# Substitutions in a minibinder against a Pontibacter lipocalin-like protein

The target is a lipocalin-like domain-containing protein from Pontibacter.

Target sequence: MMFSFASCELIEDMLPVPGTEEPEPEPEAPSPLEMLVTDSLSTGLVWQLQQVQLDGADFTAAYDQVYQLDNSYFDIRSDGTFSGALLGETYYNDPKWQAEGNVLTLTHDYIVQGLSPTQMVLERTLPAGGPGEVVTYVFVKE

Starting binder: NNLSPEERRMLKLVLSNLPEFVRIIDEAIRKTKDGREIERLAVAKIRQLFGVSEREAEIALTLGMYFYIMVMEERARRGQ

Co-folded model of the target and the binder:
């Protein structure tokens, strides 16, 4: 904001001393949303499902026999839409995605457990609860 | 791959409904310590809930017990 106290002489006498700590806008870490958008734009690649875990146990081979993991992916786009399929659930008509805090919503809500330019780890807790309730999906950018 | 069509169909059923299978197994274990009675109770519930044959329910229970044990061992290793 431009300071325009028009009393020139008085204002000059009130200039801040050097070294006064102005609050810098804290650089915010990129949100999961910002990172997903950036990665989706830069390569034309999608988030391909690589692994499925139940409560940390690796169930990838079992899921692959039923669903063919090559058919599970998310294409997350900067215009706020996504497409893809996850383990037999196909997402039609480019639904909207949302991110708030560490939660990414792709029809269902996922906790983002990890995000890098090449890997995205999403967690969902099944409503029923109990053993096997925590599902972890590991995606790679392809 | 080396699964029969029946086994693959039951694998899909168990993976899609693992919390229900865990609940069924837990309930049966709470009612009795007799392994044959546990199986009978769980098979009956699986048949009732999913509308499958007795053989299909036995396959599903076998898979469900294996997955239940895998999950419970991993939770124990992680201190849960």
């Amino acid at each position: 904001m431009m300071f325009s106290f028009a009393s020139c002489e008085l204002i000059e006498d009130m200039l801040p001393v050097p070294g006064t700590e102005e609050p810098e806008p804290e650089p915010e870490a990129p949100s999961p949303l910002e990172m997903l958008v950036t990665d989706s734009l830069s390569t034309g690649l999608v988030w391909q499902l690589q692994q499925v875990q139940l409560d940390g146990a690796d169930f990838t081979a079992a899921y692959d026999q039923v669903y063919q993991l090559d058919n599970s992916y998310f294409d997350i786009r900067s215009d706020g839409t996504f497409s893809g399929a996850l383990l037999g659930e196909t997402y039609y008509n480019d639904p909207k995605w949302q991110a708030e805090g560490n939660v990414l919503t792709l029809t269902h809500d996922y906790i983002v457990q990890g995000l890098s330019p090449t890997q995205m780890v999403l967690e969902r807790t099944l409503p029923a609860g109990g053993p096997g309730e925590v599902v972890t999906y590991v995606f790679v950018k392809e | 791959n080396n699964l029969s069509p029946e086994e693959r169909r039951m694998l899909k059923l168990v993976l899609s409904n693992l919390p229900e299978f865990v609940r069924i197994i837990d309930e049966a274990i709470r009612k009795t310590k007799d392994g044959r009675e546990i199986e009978r109770l769980a098979v009956a519930k699986i048949r009732q809930l999913f509308g499958v044959s007795e053989r299909e329910a036995e396959i599903a229970l076998t898979l469900g017990m294996y997955f239940y044990i895998m999950v419970m061992e991993e939770r124990a290793r992680r201190g849960q």

Nothing here was measured in a laboratory: the structures and the effects of substitutions are all computed predictions.

1. The first mutant is V71I. Binder Val71, in helix 3, rests against target Asp55, Phe59, Pro131 and Gly132. With this substitution the modelled interaction gets much stronger, and the mutant becomes the parent sequence. Isoleucine touches the same residues, so its extra carbon probably fills the space between the target's loops more completely.

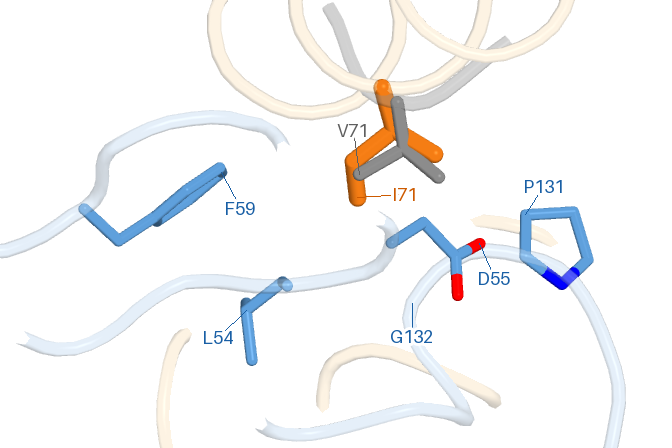
V71I beside target Phe59 and Pro131, with the old side chain gray, the new one orange and target residues blue. Throughout, dashed lines are the polar contacts of just the one model drawn; the discussion ignores those that don't recur across predictions.

2. Next comes S16T+M70R. Binder Ser16, in helix 1, grazes target Tyr67, while Met70 in helix 3 lies against target Phe59. The mutant is predicted to bind more weakly and is dropped. Arg70 keeps the Phe59 contact and hydrogen-bonds to the target's Asp58 backbone, but binder Leu15 loses target Phe59 and Ala62 while gaining Val66. Disturbed packing may outweigh the new bond, though either substitution could be responsible.

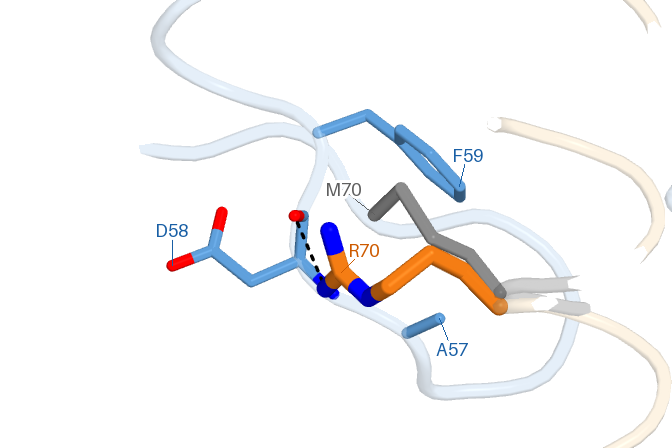
M70R near target Ala57, Asp58 and Phe59.

3. L3V+L15Y+E74K changes three regions of the binder. Leu3, in the N-terminal loop, touches target Gln65; Leu15 sits against target Phe59, Ala62 and Tyr63; and Glu74 in helix 3 meets target Gly56 and Ala57. The modelled interaction gets far weaker, with no reliable binding arrangement, so the parent stays. Tyrosine may be too bulky for Leu15's nonpolar site, but its effect is not isolated.

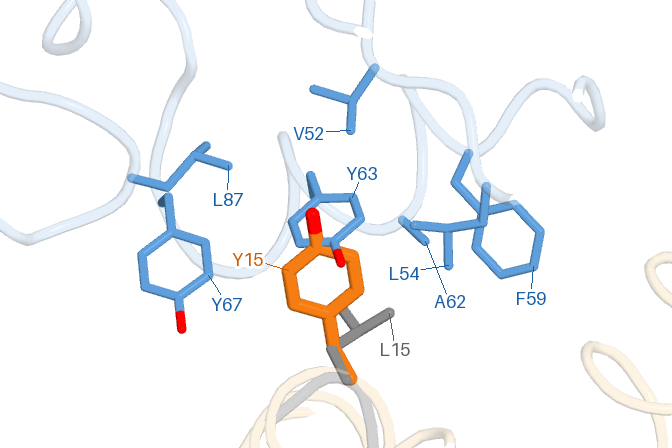
L15Y, overlaid on the parent's pose, near target Phe59, Ala62 and Tyr63.

4. K12A+P19A+R23H falls entirely within helix 1. Binder Lys12 contacts target Val66, Pro19 contacts target Ala128, and Arg23 only brushes that alanine. Predicted binding is essentially unchanged, and the parent is kept. Ala12 still reaches Val66, Ala19 skims target Ala128 and Gly129, and His23 has no consistent partner. The salt bridge from binder Arg75 to target Asp55 also disappears, suggesting that it contributes little.

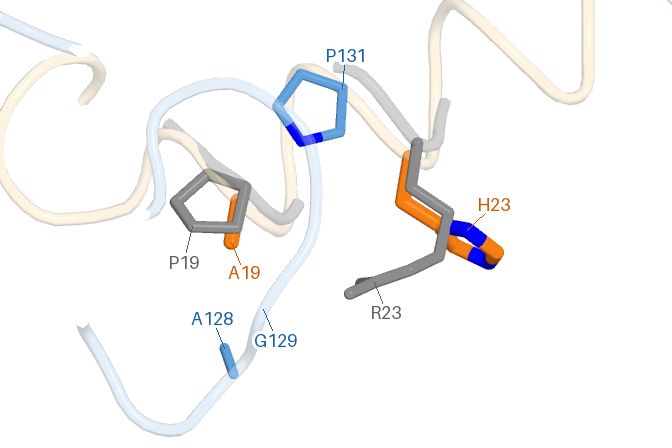
P19A and R23H near target Ala128, Gly129 and Pro131.

5. In L3Y+F67M+I71E, binder Leu3 starts out against target Gln65, Phe67 of helix 3 against target Phe59 and Ala62, and Ile71 against target Asp55, Phe59, Pro131 and Gly132. This mutant is predicted to bind much more weakly and is discarded. No dependable pose emerges. Glu71 is a plausible culprit, since it would put a negative charge among nonpolar groups and beside an aspartate.

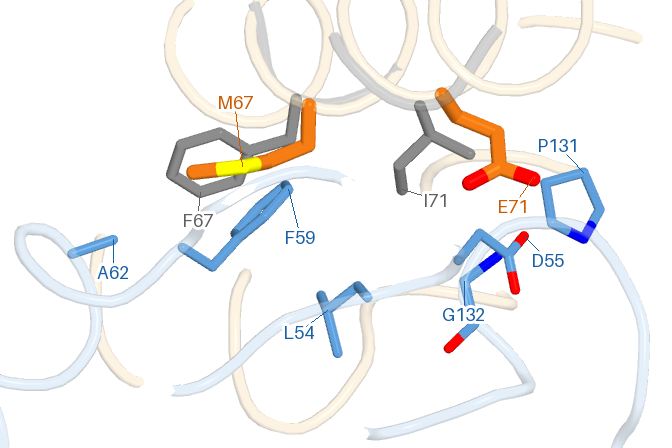
I71E and F67M, overlaid on the parent's pose, near target Asp55, Phe59 and Ala62.

6. R8V+I71E+E74L pairs the same change at Ile71 with different companions. Binder Arg8, in helix 1, hydrogen-bonds to the backbone of target Gln65, and Glu74 lies on target Gly56 and Ala57. The modelled interaction weakens sharply, leaving the parent in place. Again the complex has no trustworthy arrangement. Suspicion of Glu71 grows, although valine also cannot supply Arg8's side-chain hydrogen bond.

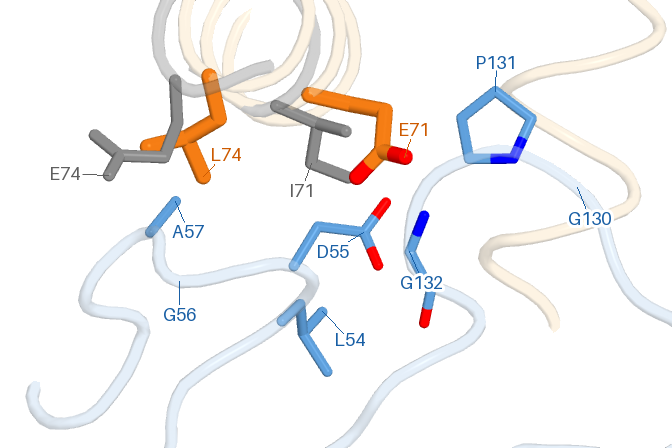
I71E and E74L, overlaid on the parent's pose, near target Asp55, Gly56 and Pro131.

7. R8Y+R78Q replaces two binder arginines: Arg8, bonded to the target's Gln65 backbone, and Arg78, which lightly touches target Asp55 and Gly56 from the end of helix 3. Predicted binding is far weaker, and neither substitution is kept. The binder cannot be placed with confidence. Losing Arg8's bond may matter, as may removing two positive charges opposite an acidic target.

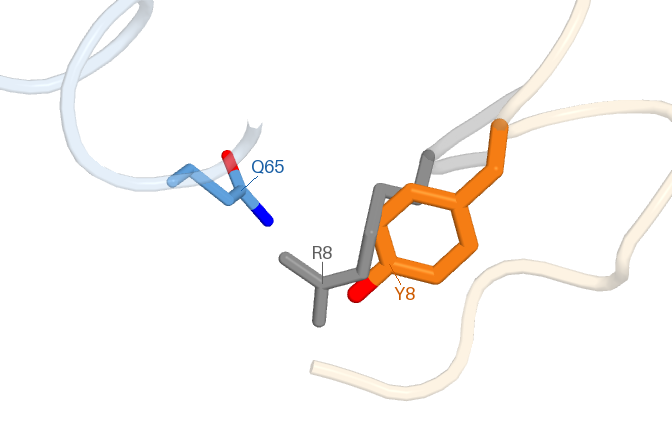
R8Y beside target Gln65.

8. L15A+S16A+I71V shortens three binder side chains. Leu15 covers target Phe59, Ala62 and Tyr63, Ser16 grazes target Tyr67, and Ile71 lies between target Phe59 and Pro131. The modelled interaction gets much weaker, so the parent stands. No convincing pose remains. Returning to Val71 undoes the gain of mutant 1, and Ala15 probably leaves a further gap in the hydrophobic packing.

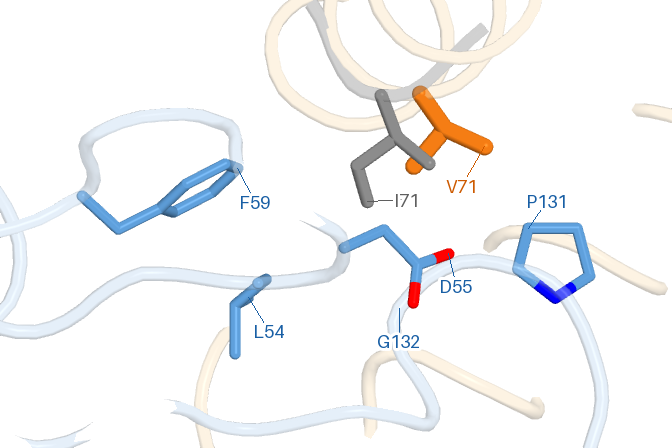
I71V, overlaid on the parent's pose, near target Phe59 and Pro131.

9. In S16E+L61G, binder Ser16 has only its glancing contact with target Tyr67, and Leu61 in helix 3 has no steady target contact. The mutant is predicted to bind more tightly and becomes the parent sequence. Glu16 hydrogen-bonds to Tyr67, plausibly because its longer side chain reaches the hydroxyl more easily. Gly61 stays off the interface, but an indirect contribution cannot be excluded.

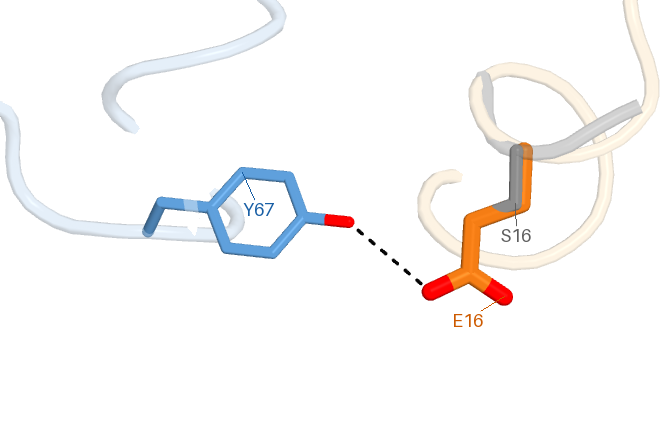
S16E beside target Tyr67.

10. L11K+K12L+M70R swaps two neighbors in helix 1 and revisits position 70. Binder Leu11 contacts target Ala62, Gln65 and Val66, Lys12 contacts Val66, and Met70 contacts target Phe59. A large drop in predicted binding rules this mutant out. Its placement on the target is uncertain. Lys11 and Arg70 would both bring charge onto mostly nonpolar surface, where shedding water is costly.

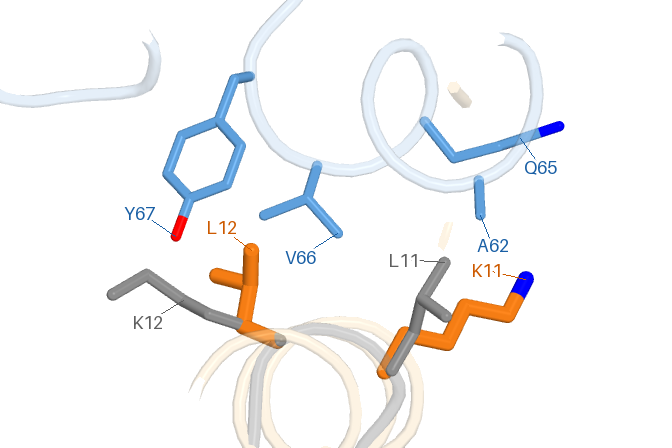
L11K and K12L, overlaid on the parent's pose, near target Ala62, Gln65 and Val66.

11. E74R reverses the charge of binder Glu74, which rests on target Gly56 and Ala57. The modelled interaction gets far weaker, and glutamate is retained. Arg74 touches only Gly56; elsewhere, binder Leu11 loses target Gln65 and Leu18 gains target Phe59, hinting that the binder shifts. These contacts do not explain so large a loss, but a positive charge evidently need not help near the target's aspartates.

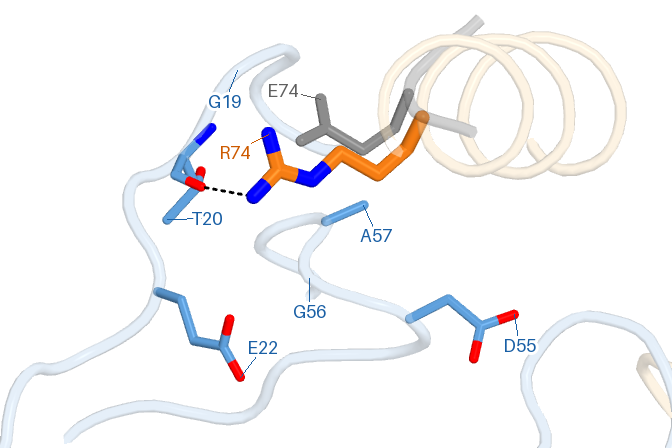
E74R near target Asp55, Gly56 and Ala57, with the old binder overlaid on the new pose.

12. P19N replaces binder Pro19, which sits against target Ala128. The mutant is predicted to bind more weakly, so proline stays. Asn19 only brushes target Ala128, Gly129 and Pro131. Since alanine was tolerated in mutant 4, the trouble is more likely a polar amide facing this nonpolar loop than the loss of proline's ring.

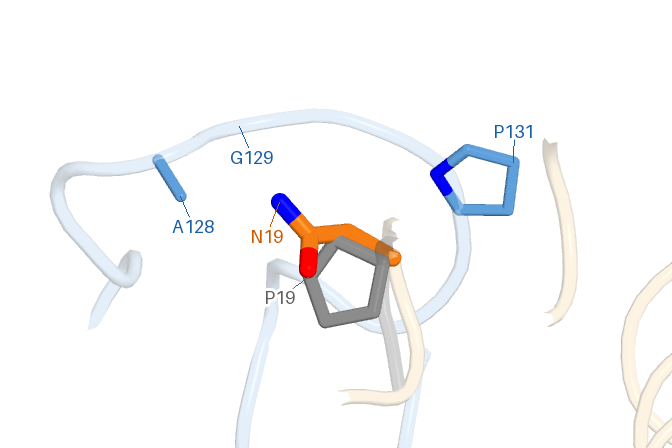
P19N near target Ala128, Gly129 and Pro131.

13. L11F puts an aromatic ring in place of binder Leu11, which contacts target Ala62, Gln65 and Val66. Predicted binding weakens greatly, and the parent is unchanged. Phe11 keeps Gln65 and Val66 but loses Ala62. The rigid ring may be too large to let helix 1 settle against the target's helix.

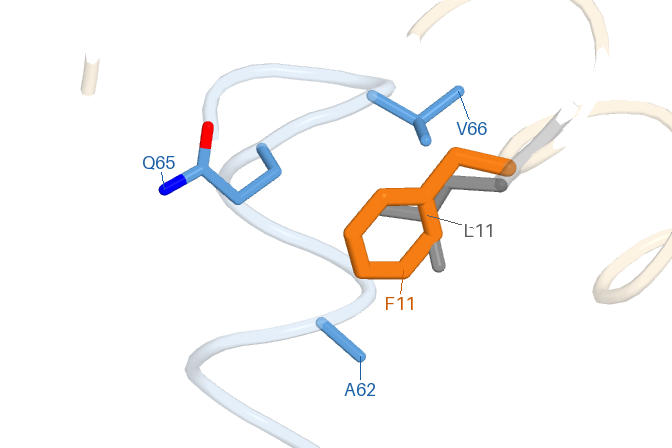
L11F near target Ala62, Gln65 and Val66.

14. N2E+L11A+I71L alters binder Asn2, which grazes target Gln65; Leu11, on target Ala62, Gln65 and Val66; and Ile71, on target Asp55, Phe59, Pro131 and Gly132. The modelled interaction gets stronger, making this the parent sequence. Glu2 still grazes Gln65, Ala11 just touches Val66, and Leu71 now lies against target Leu54 and Phe59. Binder Leu3 gains a backbone hydrogen bond to Gln65, and Arg8 settles against Gln65 and Val66, while Met72 and Arg75 lose their contacts with Pro131 and Asp55, respectively. Alanine may allow a closer approach and leucine a better hydrophobic fit, but the credit cannot be divided.

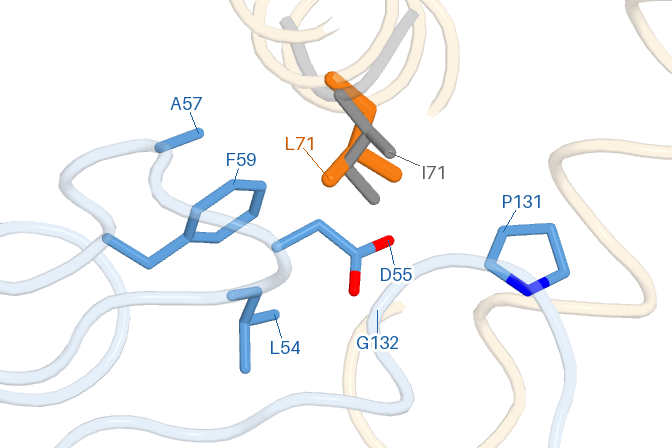
I71L near target Leu54, Phe59 and Pro131.

15. F67I+E74V introduces two β-branched residues into helix 3. Binder Phe67 contacts target Phe59 and Ala62, and Glu74 contacts target Gly56 and Ala57. The mutant is predicted to bind far more weakly and is set aside. Ile67 keeps only Phe59 and Val74 only Ala57. Binder Leu3 loses its bond to Gln65, and Arg8 its packing on Gln65 and Val66. Despite new contacts elsewhere, the smaller side chains seem to seat the binder less well.

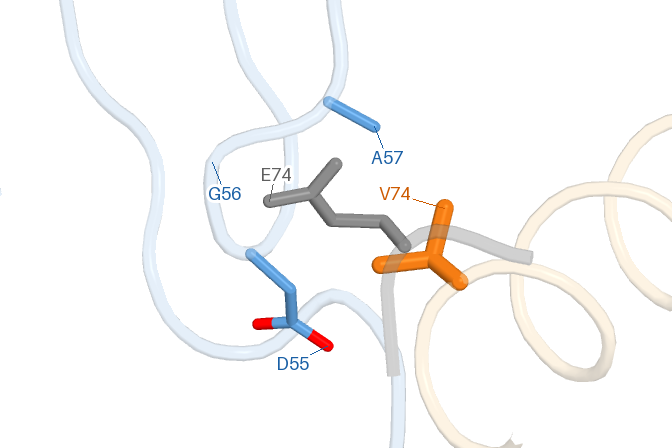
E74V near target Asp55, Gly56 and Ala57.

16. F67Y adds a hydroxyl to binder Phe67, the ring against target Phe59 and Ala62. The modelled interaction is about as strong as before, and the parent remains. The binder's new tyrosine keeps both partners, although Leu3, Arg8 and Leu15 each lose a contact. Preserving the aromatic ring appears to be enough here.

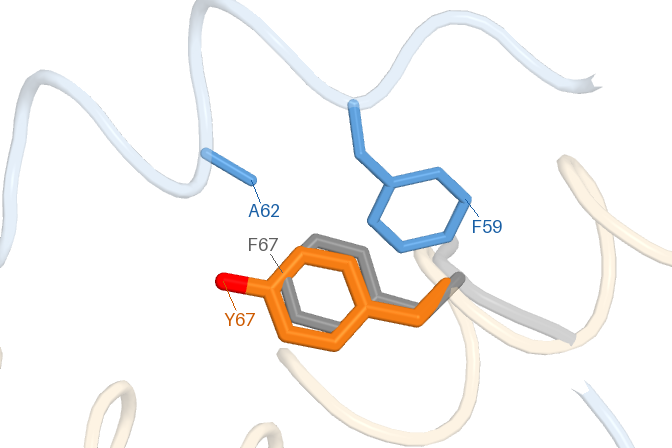
F67Y near target Phe59 and Ala62.

17. E2N+K12R+F67I changes binder Glu2, which skims target Gln65; Lys12, on target Val66; and Phe67, on target Phe59 and Ala62. Predicted binding falls steeply, and nothing is carried forward. Asn2 has no steady partner, Arg12 adds target Tyr67, and Ile67 again misses Ala62. Binder Leu3 and Arg8 lose the same contacts as in mutant 15, pointing to the shared F67I, though it is never tested alone.

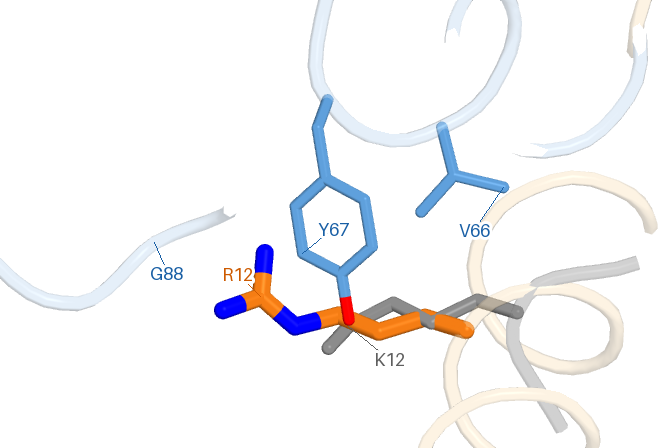
K12R near target Val66 and Tyr67.

18. In E2M+L3F+P19R, binder Glu2 grazes target Gln65, Leu3 both touches it and bonds to it through the backbone, and Pro19 now rests on target Pro131. The modelled interaction gets weaker, so the parent is kept. Met2 and Phe3 preserve the old contacts. Arg19 hydrogen-bonds to the target's Gly132 backbone, but both it and binder Val22 lose Pro131. The new bond may not repay that lost nonpolar packing.

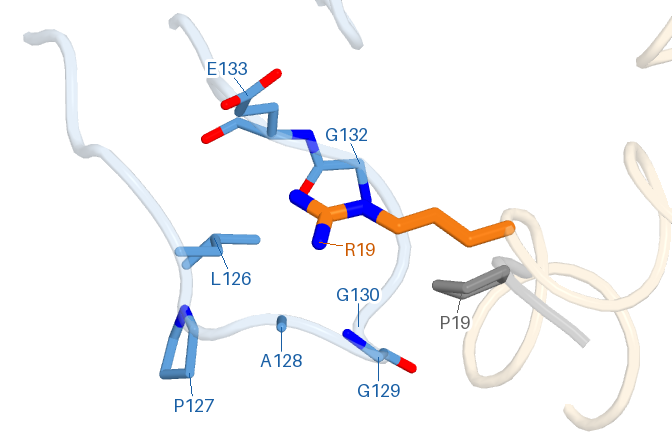
P19R near target Ala128, Gly129 and Gly132.

The best design overall is mutant 14, which differs from the start by N2E+L11A+S16E+L61G+V71L. It is predicted to bind much more tightly than the starting binder, with a confidently modelled interface.

Final binder: NELSPEERRMAKLVLENLPEFVRIIDEAIRKTKDGREIERLAVAKIRQLFGVSEREAEIAGTLGMYFYIMLMEERARRGQ

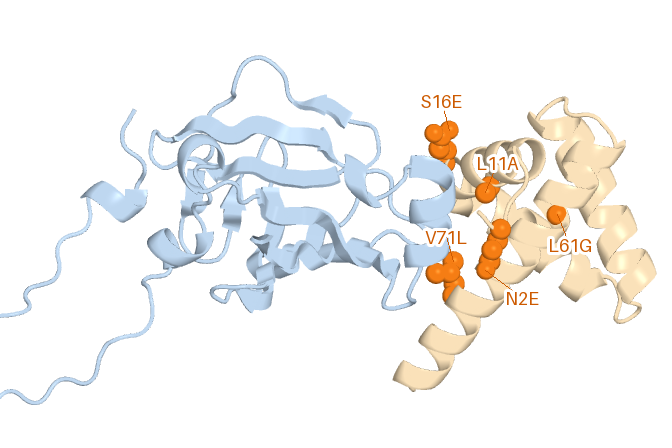
The final complex, with the target pale blue, the binder pale orange and side chains that differ from the start as orange spheres.

Against this target, the predictions favor close hydrophobic packing around its Phe59 and the neighboring Ala62, Tyr63 and Val66. Binder positions 15, 67, 70 and 71 carry this core: leucine at 15, phenylalanine or tyrosine at 67, methionine at 70, and isoleucine or leucine in preference to valine at 71. Compact nonpolar residues at binder positions 19 and 22 suit the target's Pro131 loop, and alanine is accommodated at 11.

Around the core, the favored designs keep binder Arg8 and the N-terminal backbone bonded to target Gln65, Glu16 bonded to target Tyr67, and Glu74 against target Gly56 and Ala57. The binder substitutions most clearly disfavored, because each was tested alone, are phenylalanine at 11, asparagine at 19 and arginine at 74. Combined mutants also argue, less directly, against charge at 11, 70 or 71, against resizing Leu15, against replacing Arg8, and against giving up the aromatic ring at 67.